User: The target is a bacterial VOC domain-containing protein, or possibly one domain of it: MKITTFNPFIASSQPENVIKIFEELGFEKHHTKEGIEIADRKDTVFRMKDANGFYLDVLKSTENITRDISGIRINVDNFEEAYTMLLNKGFKNIYKDETVDTKTSKSAMLESPTGVNIALIQHLK

The starting design is a nanobody: QVQLQESGGGLVQAGGSLRLSCAASGNSDGLYRMGWYRQAPGKEREFVAAIRKSGSTAYADSVKGRFTISRDNAKNTVYLQMNSLKPEDTAVYYCASGFGKYWGQGTQVTVSS

Folding the sequences together gives this model.
Amino acid sequence: MKITTFNPFIASSQPENVIKIFEELGFEKHHTKEGIEIADRKDTVFRMKDANGFYLDVLKSTENITRDISGIRINVDNFEEAYTMLLNKGFKNIYKDETVDTKTSKSAMLESPTGVNIALIQHLK
Amino acid sequence: QVQLQESGGGLVQAGGSLRLSCAASGNSDGLYRMGWYRQAPGKEREFVAAIRKSGSTAYADSVKGRFTISRDNAKNTVYLQMNSLKPEDTAVYYCASGFGKYWGQGTQVTVSS
């Protein structure tokens, strides 16, 4: 399997506050995507980009989260292989083994034993 | 609780075929996704193939085009047809529900050159 996208993400129930902070740091909204399926949710993703070409995704979470979650977004060309590999390394699906599996994507939100968060996604062309 | 029983393992020459079966019994809540995994001596368990209740399938890159997973929902049974077997396919093959909520005991597949 191959990683096809790699960038930071922040999941928040109040994404406007996060977006404003990063706009003050020099990021601008680059794309807004609605109905993006990450884990078991259809969330809005605000993709931000700075002058150096760095990307940040800010995800509006519809889950009741008590704190913002930060981590790494990883897109892959084989979700099942990547997911199995991460579980072998002690990652756990934070939605208790729920994965999003649609005609267009597979995704899960994973956390390592030490608190590393990975948003794992495969887009199905 | 779900109980999983594999069958169909054995010794086969390279280029040959085997068909594995996994019968599931008990509470069906974990049967949305059924999968095959394998573990060779000294290696981590790796993903082989999965099938969802909808019929959607996924395969590890190393087995695409050679292995076919199928499902009989009425019998709660999952099959793995393994063609064009290679010595590298030698492993204990495990059936699992979900992403490893329940595991079978495993069945040995040995591919001789």

How does it sit?

Reply: All structures and outcomes here are computed, and none is measured. Numbering runs sequentially along each chain, without an antibody scheme.

The nanobody lies against a helical stretch of the target. Its framework residues F47 and Y37 cover target T84, with F47 also reaching E80 and E81, while its E44 pairs with target K89. Binder R33 in CDR1 forms a salt bridge with target E80, and R52 in CDR2 bridges to both E80 and D101. In CDR3, F99 rests against target Y83 and T99.

User: What does F99V do to the binder?

Reply: It comes out behind the start in the prediction. The phenylalanine ring lies against target Y83 and T99, whereas the valine variant cannot be placed reliably. Valine is probably too short to cover that surface.

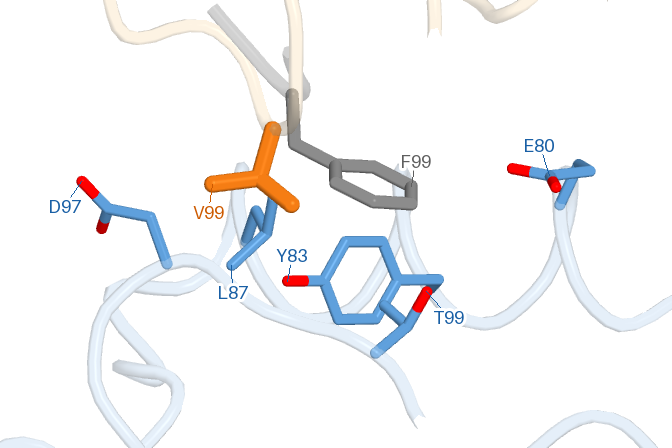
F99V near target E80, Y83 and T99, with the old side chain gray, the new one orange and target residues blue. Only one of the repeated predictions is pictured each time, with dashes for its possible hydrogen bonds; the description keeps to bonds found in a majority of the models.

User: What about K53Y/T57S?

Reply: The pair underperforms in silico, and its position on the target becomes uncertain. In CDR2, K53 has no lasting contact and T57 only grazes target K106, so the contacts do not explain the drop.

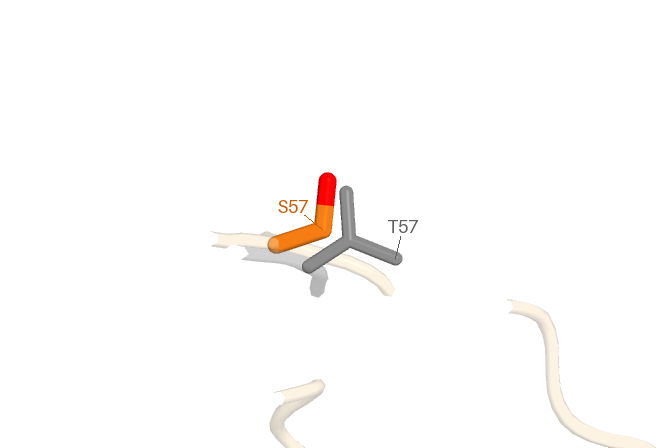
T57S, with no target residue near enough to draw.

User: And R52V/T57E?

Reply: This also falls behind the start, with no dependable pose. Valine cannot keep R52's salt bridges to target E80 and D101, and glutamate adds negative charge near an acidic patch. Either could be responsible.

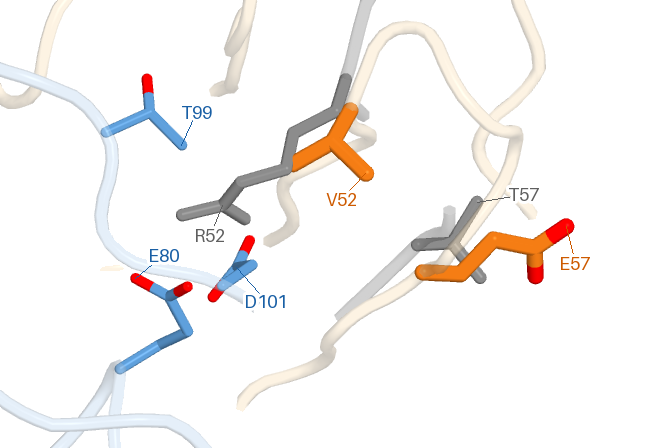
R52V/T57E with target E80, T99 and D101.

User: How does F99Y fare?

Reply: It comes out ahead in the prediction and becomes the reference, the design that later mutations build on and are compared with. The ring keeps target Y83 and T99, now also lies against E80, and hydrogen bonds to E80 and T99. The added hydroxyl seems to suit a site where aromatic surface borders polar groups.

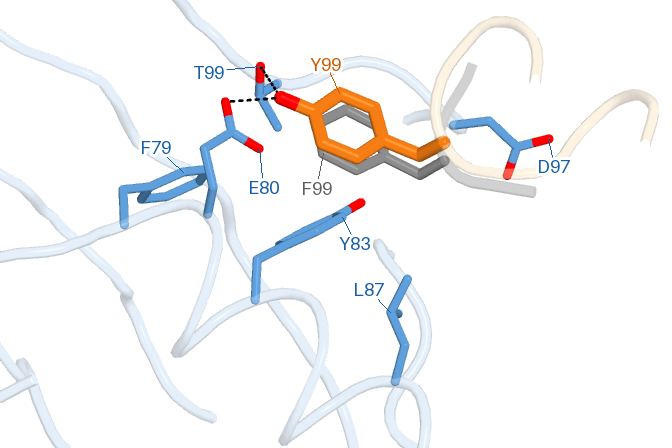
F99Y among target F79, E80, Y83 and T99.

User: What happens with R33K/R52K?

Reply: It underperforms the reference by a wide margin in silico. The arginines form salt bridges, R33 with target E80 and R52 with D101, but the lysine version finds no convincing placement. Both charges remain, so side-chain shape or hydrogen-bond geometry probably matters at one or both sites.

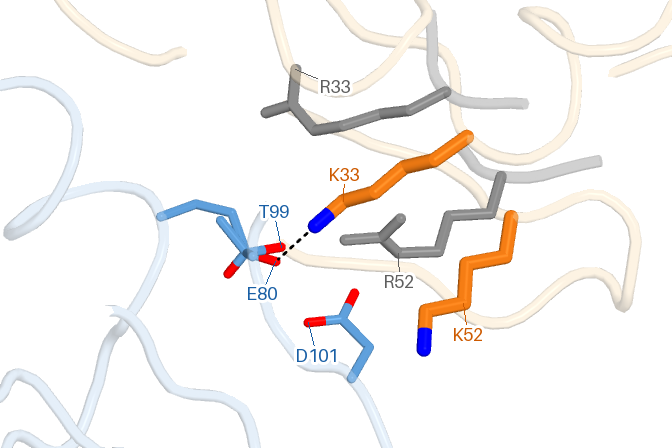
R33K/R52K beside target E80, T99 and D101.

User: And R52G/Y99V?

Reply: The prediction puts it far behind, without a trustworthy pose. Glycine removes the bridge to target D101, while valine gives up the ring and its hydrogen bonds to target E80 and T99. Their shares of the loss cannot be separated.

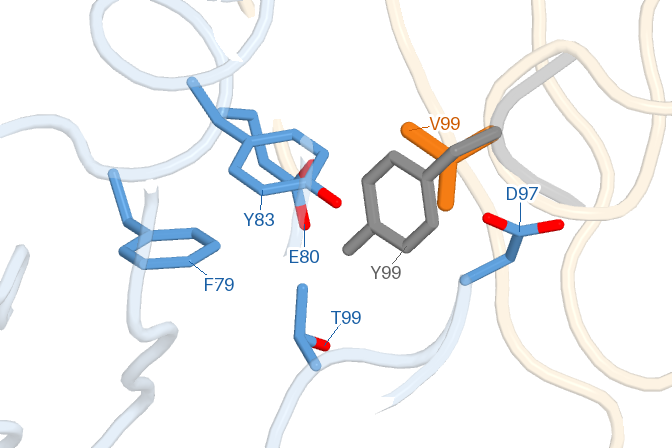
Y99V laid onto the earlier design's pose, near target E80, Y83 and T99.

User: What does S56Y/Y99F give?

Reply: It underperforms heavily in silico, and the docking becomes unclear. Phenylalanine lacks the hydroxyl that bonds to target E80 and T99. Yet the start docks with F99, so the bulky tyrosine replacing S56, which has no stable contact, may contribute too.

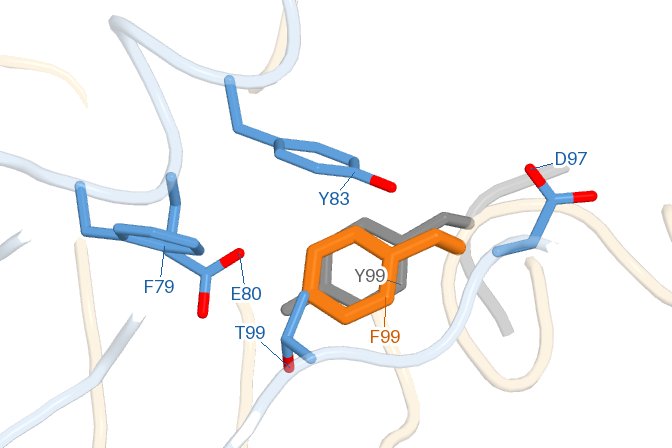
Y99F with target F79, E80, Y83 and T99.

User: What about Y32R/Y59F?

Reply: This pair outperforms the reference in silico and is carried forward. Binder Y32 only brushes target D97, and R32 has no consistent contact in this round. Position 59 keeps its backbone hydrogen bond to target N78. Extra positive charge might suit the acidic surface, but the contacts do not explain the gain or single out either mutation.

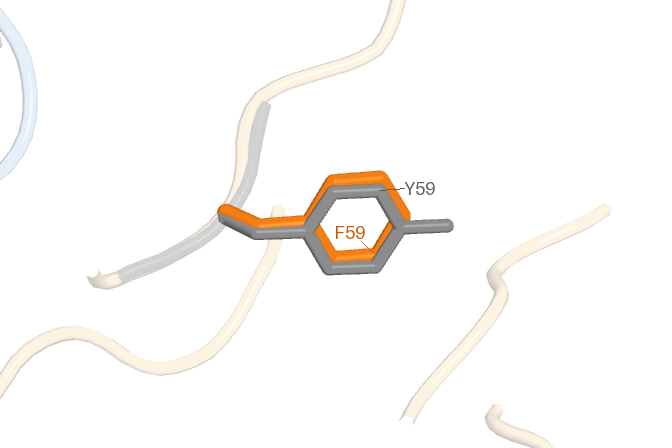
Y59F, with no target residue within drawing range.

User: How does G98N do?

Reply: It comes out behind in the prediction. This CDR3 glycine has no regular contact, and asparagine merely skims target D97, while binder A58 loses its packing against target E80. Glycine may allow a loop shape that positions neighbouring Y99.

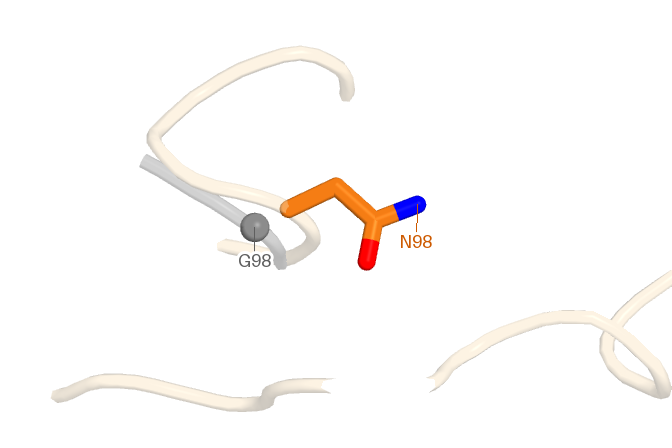
G98N, with no target residue close enough to show.

User: And R52Y/Y99R?

Reply: It lands far behind in the prediction, with no credible placement. The swap removes R52's salt bridge to target D101 and the ring that lies against target E80, Y83 and T99. Keeping one arginine and one tyrosine is apparently not enough when they trade places.

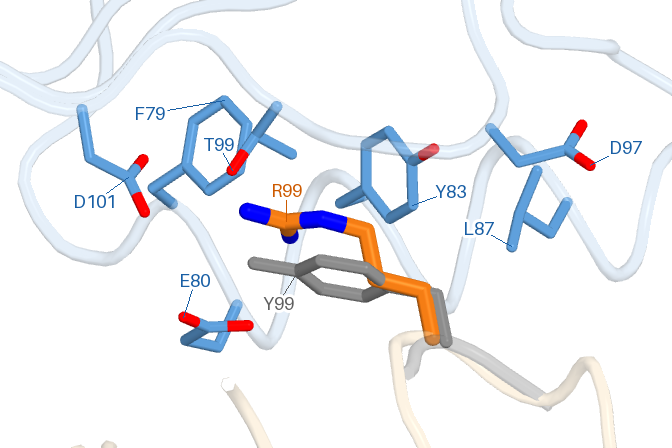
Y99R laid onto the earlier design's pose, near target E80, Y83, T99 and D101.

User: What does K101G do in the binder's CDR3?

Reply: It underperforms in silico. The lysine holds no steady contact, and glycine only just reaches target D97. Lost positive charge or a looser loop could be the cause, though the contacts leave this open.

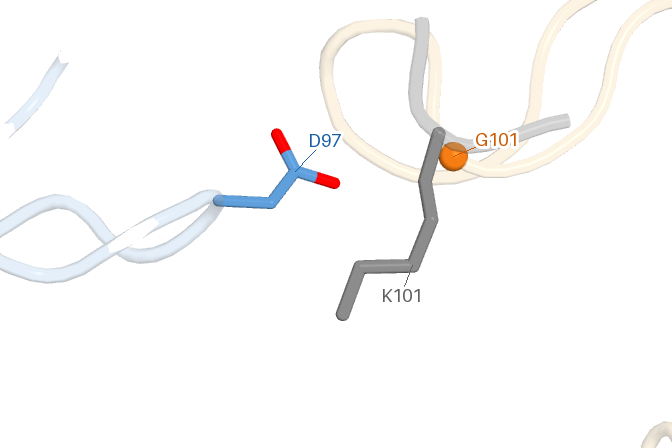
Binder K101G near target D97.

User: What about R33K alone?

Reply: It comes out far behind in the prediction. Lysine keeps the salt bridge to target E80 and adds packing against it, but binder Y99 loses its hydrogen bond to that glutamate. A salt bridge here clearly does not guarantee a good outcome, and lysine may disturb the arrangement around E80.

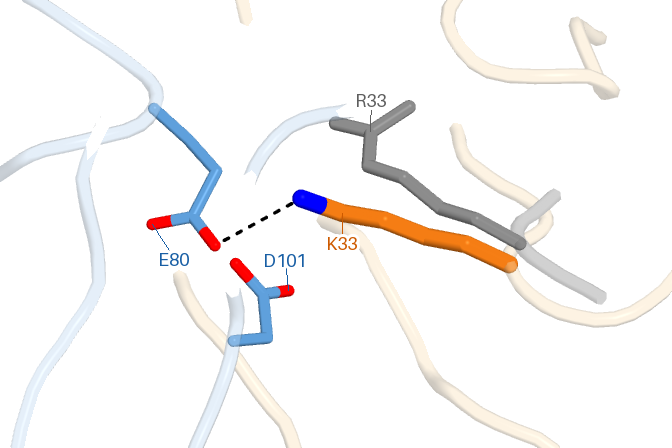
R33K beside target E80 and D101.

User: And R33H?

Reply: Histidine outperforms arginine in silico, making this the new reference. It replaces the salt bridge with a hydrogen bond and close packing against target E80. Binder R52 gains a hydrogen bond to the backbone of target T102, and Y99 now touches and hydrogen bonds to target D101. Binder D61 also sheds an unfavorable approach to target D77.

Some packing goes, between binder F47 and target T84 and between binder A58 and target E80. The compact ring may let its neighbours settle better against the strand carrying D101. Y99 lacks its E80 hydrogen bond here too, so that loss alone cannot explain lysine's result.

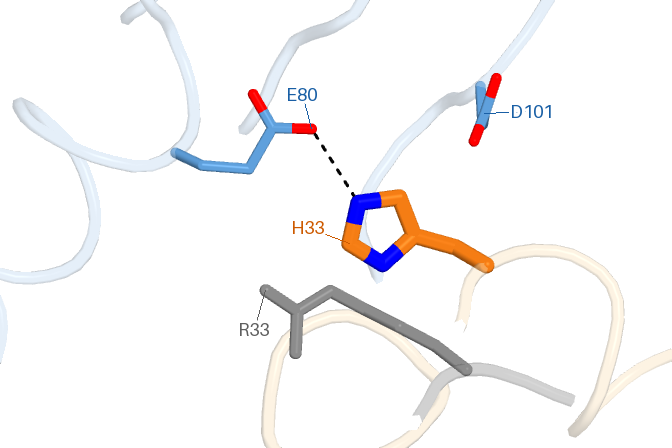
R33H beside target E80 and D101.

User: How does H33N/A58K fare?

Reply: It falls a long way behind in the prediction. Asparagine keeps the hydrogen bond to target E80 but loses the ring's packing, although binder A50 now meets E80. A58 only skirts target E80 and K106, whereas K58 hydrogen bonds to the backbone of target D77 and leans on N78. The missing ring or a lysine near target K106 might outweigh these new contacts, but neither mutation is tested alone.

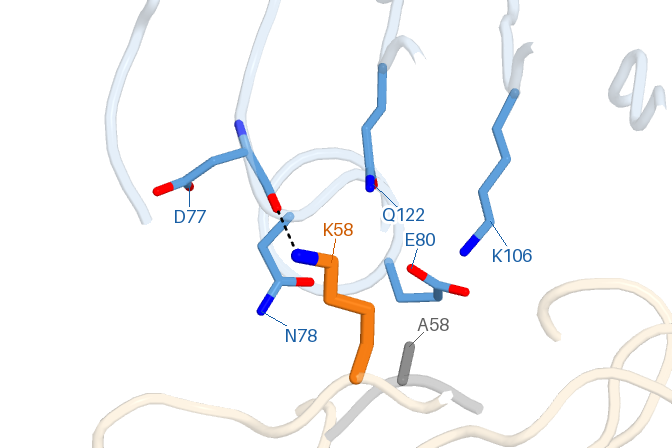
A58K among target D77, N78, E80 and K106.

User: What does F59R change?

Reply: It comes out about level in the prediction, so the reference keeps F59. The hydrogen bond to target N78 uses the binder's backbone and survives, which probably explains the tolerance. Binder F47 regains target T84 and A50 meets E80, without a net advantage.

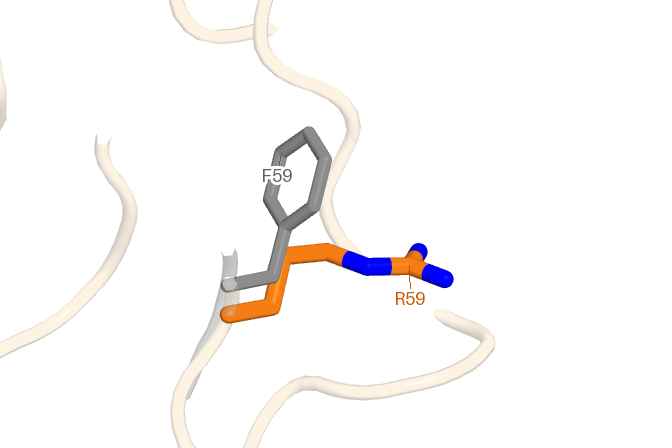
F59R, with no target residue near enough to appear.

User: And Y99E?

Reply: It underperforms severely in silico and has no reliable pose. Tyrosine nestles against target F79, E80, Y83, T99 and D101, with a hydrogen bond to D101. Glutamate removes the ring and would put negative charge between two acidic residues, probably causing repulsion.

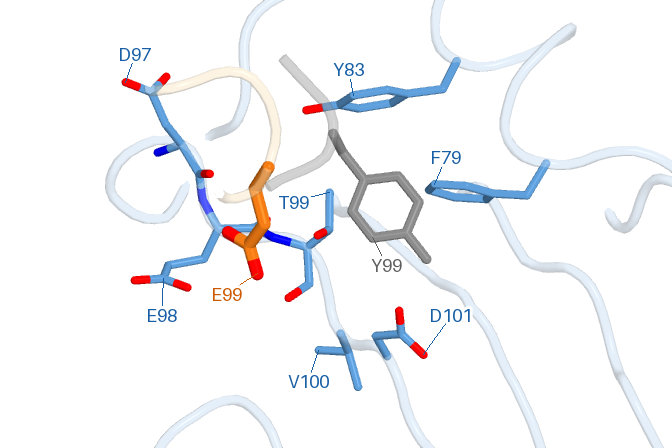
Y99E laid onto the earlier design's pose, near target F79, Y83, T99 and D101.

User: Which design is best overall?

Reply: It is the one carrying Y32R/R33H/Y59F/F99Y: QVQLQESGGGLVQAGGSLRLSCAASGNSDGLRHMGWYRQAPGKEREFVAAIRKSGSTAFADSVKGRFTISRDNAKNTVYLQMNSLKPEDTAVYYCASGYGKYWGQGTQVTVSS

It comes out far ahead of the start in the prediction, though its modelled interface is only moderately certain. In this complex, binder R32 also hydrogen bonds to the backbone of target D101.

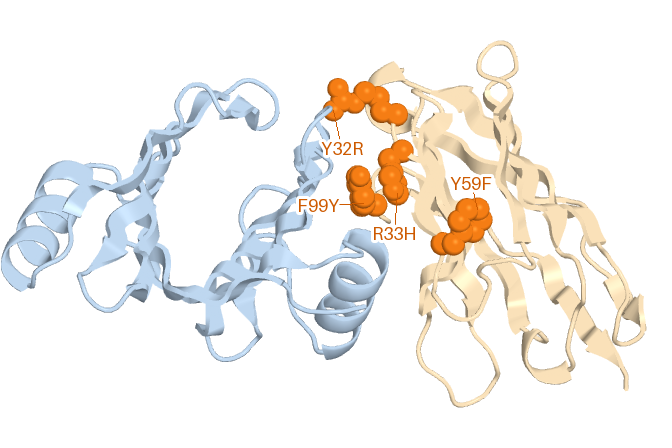
The whole final complex, with the target pale blue, the binder pale orange and side chains that differ from the start as orange spheres.

User: What does this target want from a binder?

Reply: The predictions favor rings that can also hydrogen bond around target E80 and D101: tyrosine at binder position 99 and histidine at 33. They also favor keeping R52 for its salt bridge to target D101, although it is only ever replaced alongside another mutation. Position 59 contributes through its backbone and tolerates different side chains.

In the framework, Y37 and F47 cover the target helix, E44 pairs with target K89, and R45 and D61 hydrogen bond to target N88 and M1, respectively. Their roles rest on modelled contacts alone, since none is mutated.

The predictions disfavor small or acidic residues at binder position 99, lysine at 33, and the mutations G98N and K101G. Matching this acidic surface appears to take the right shape as well as compatible charge.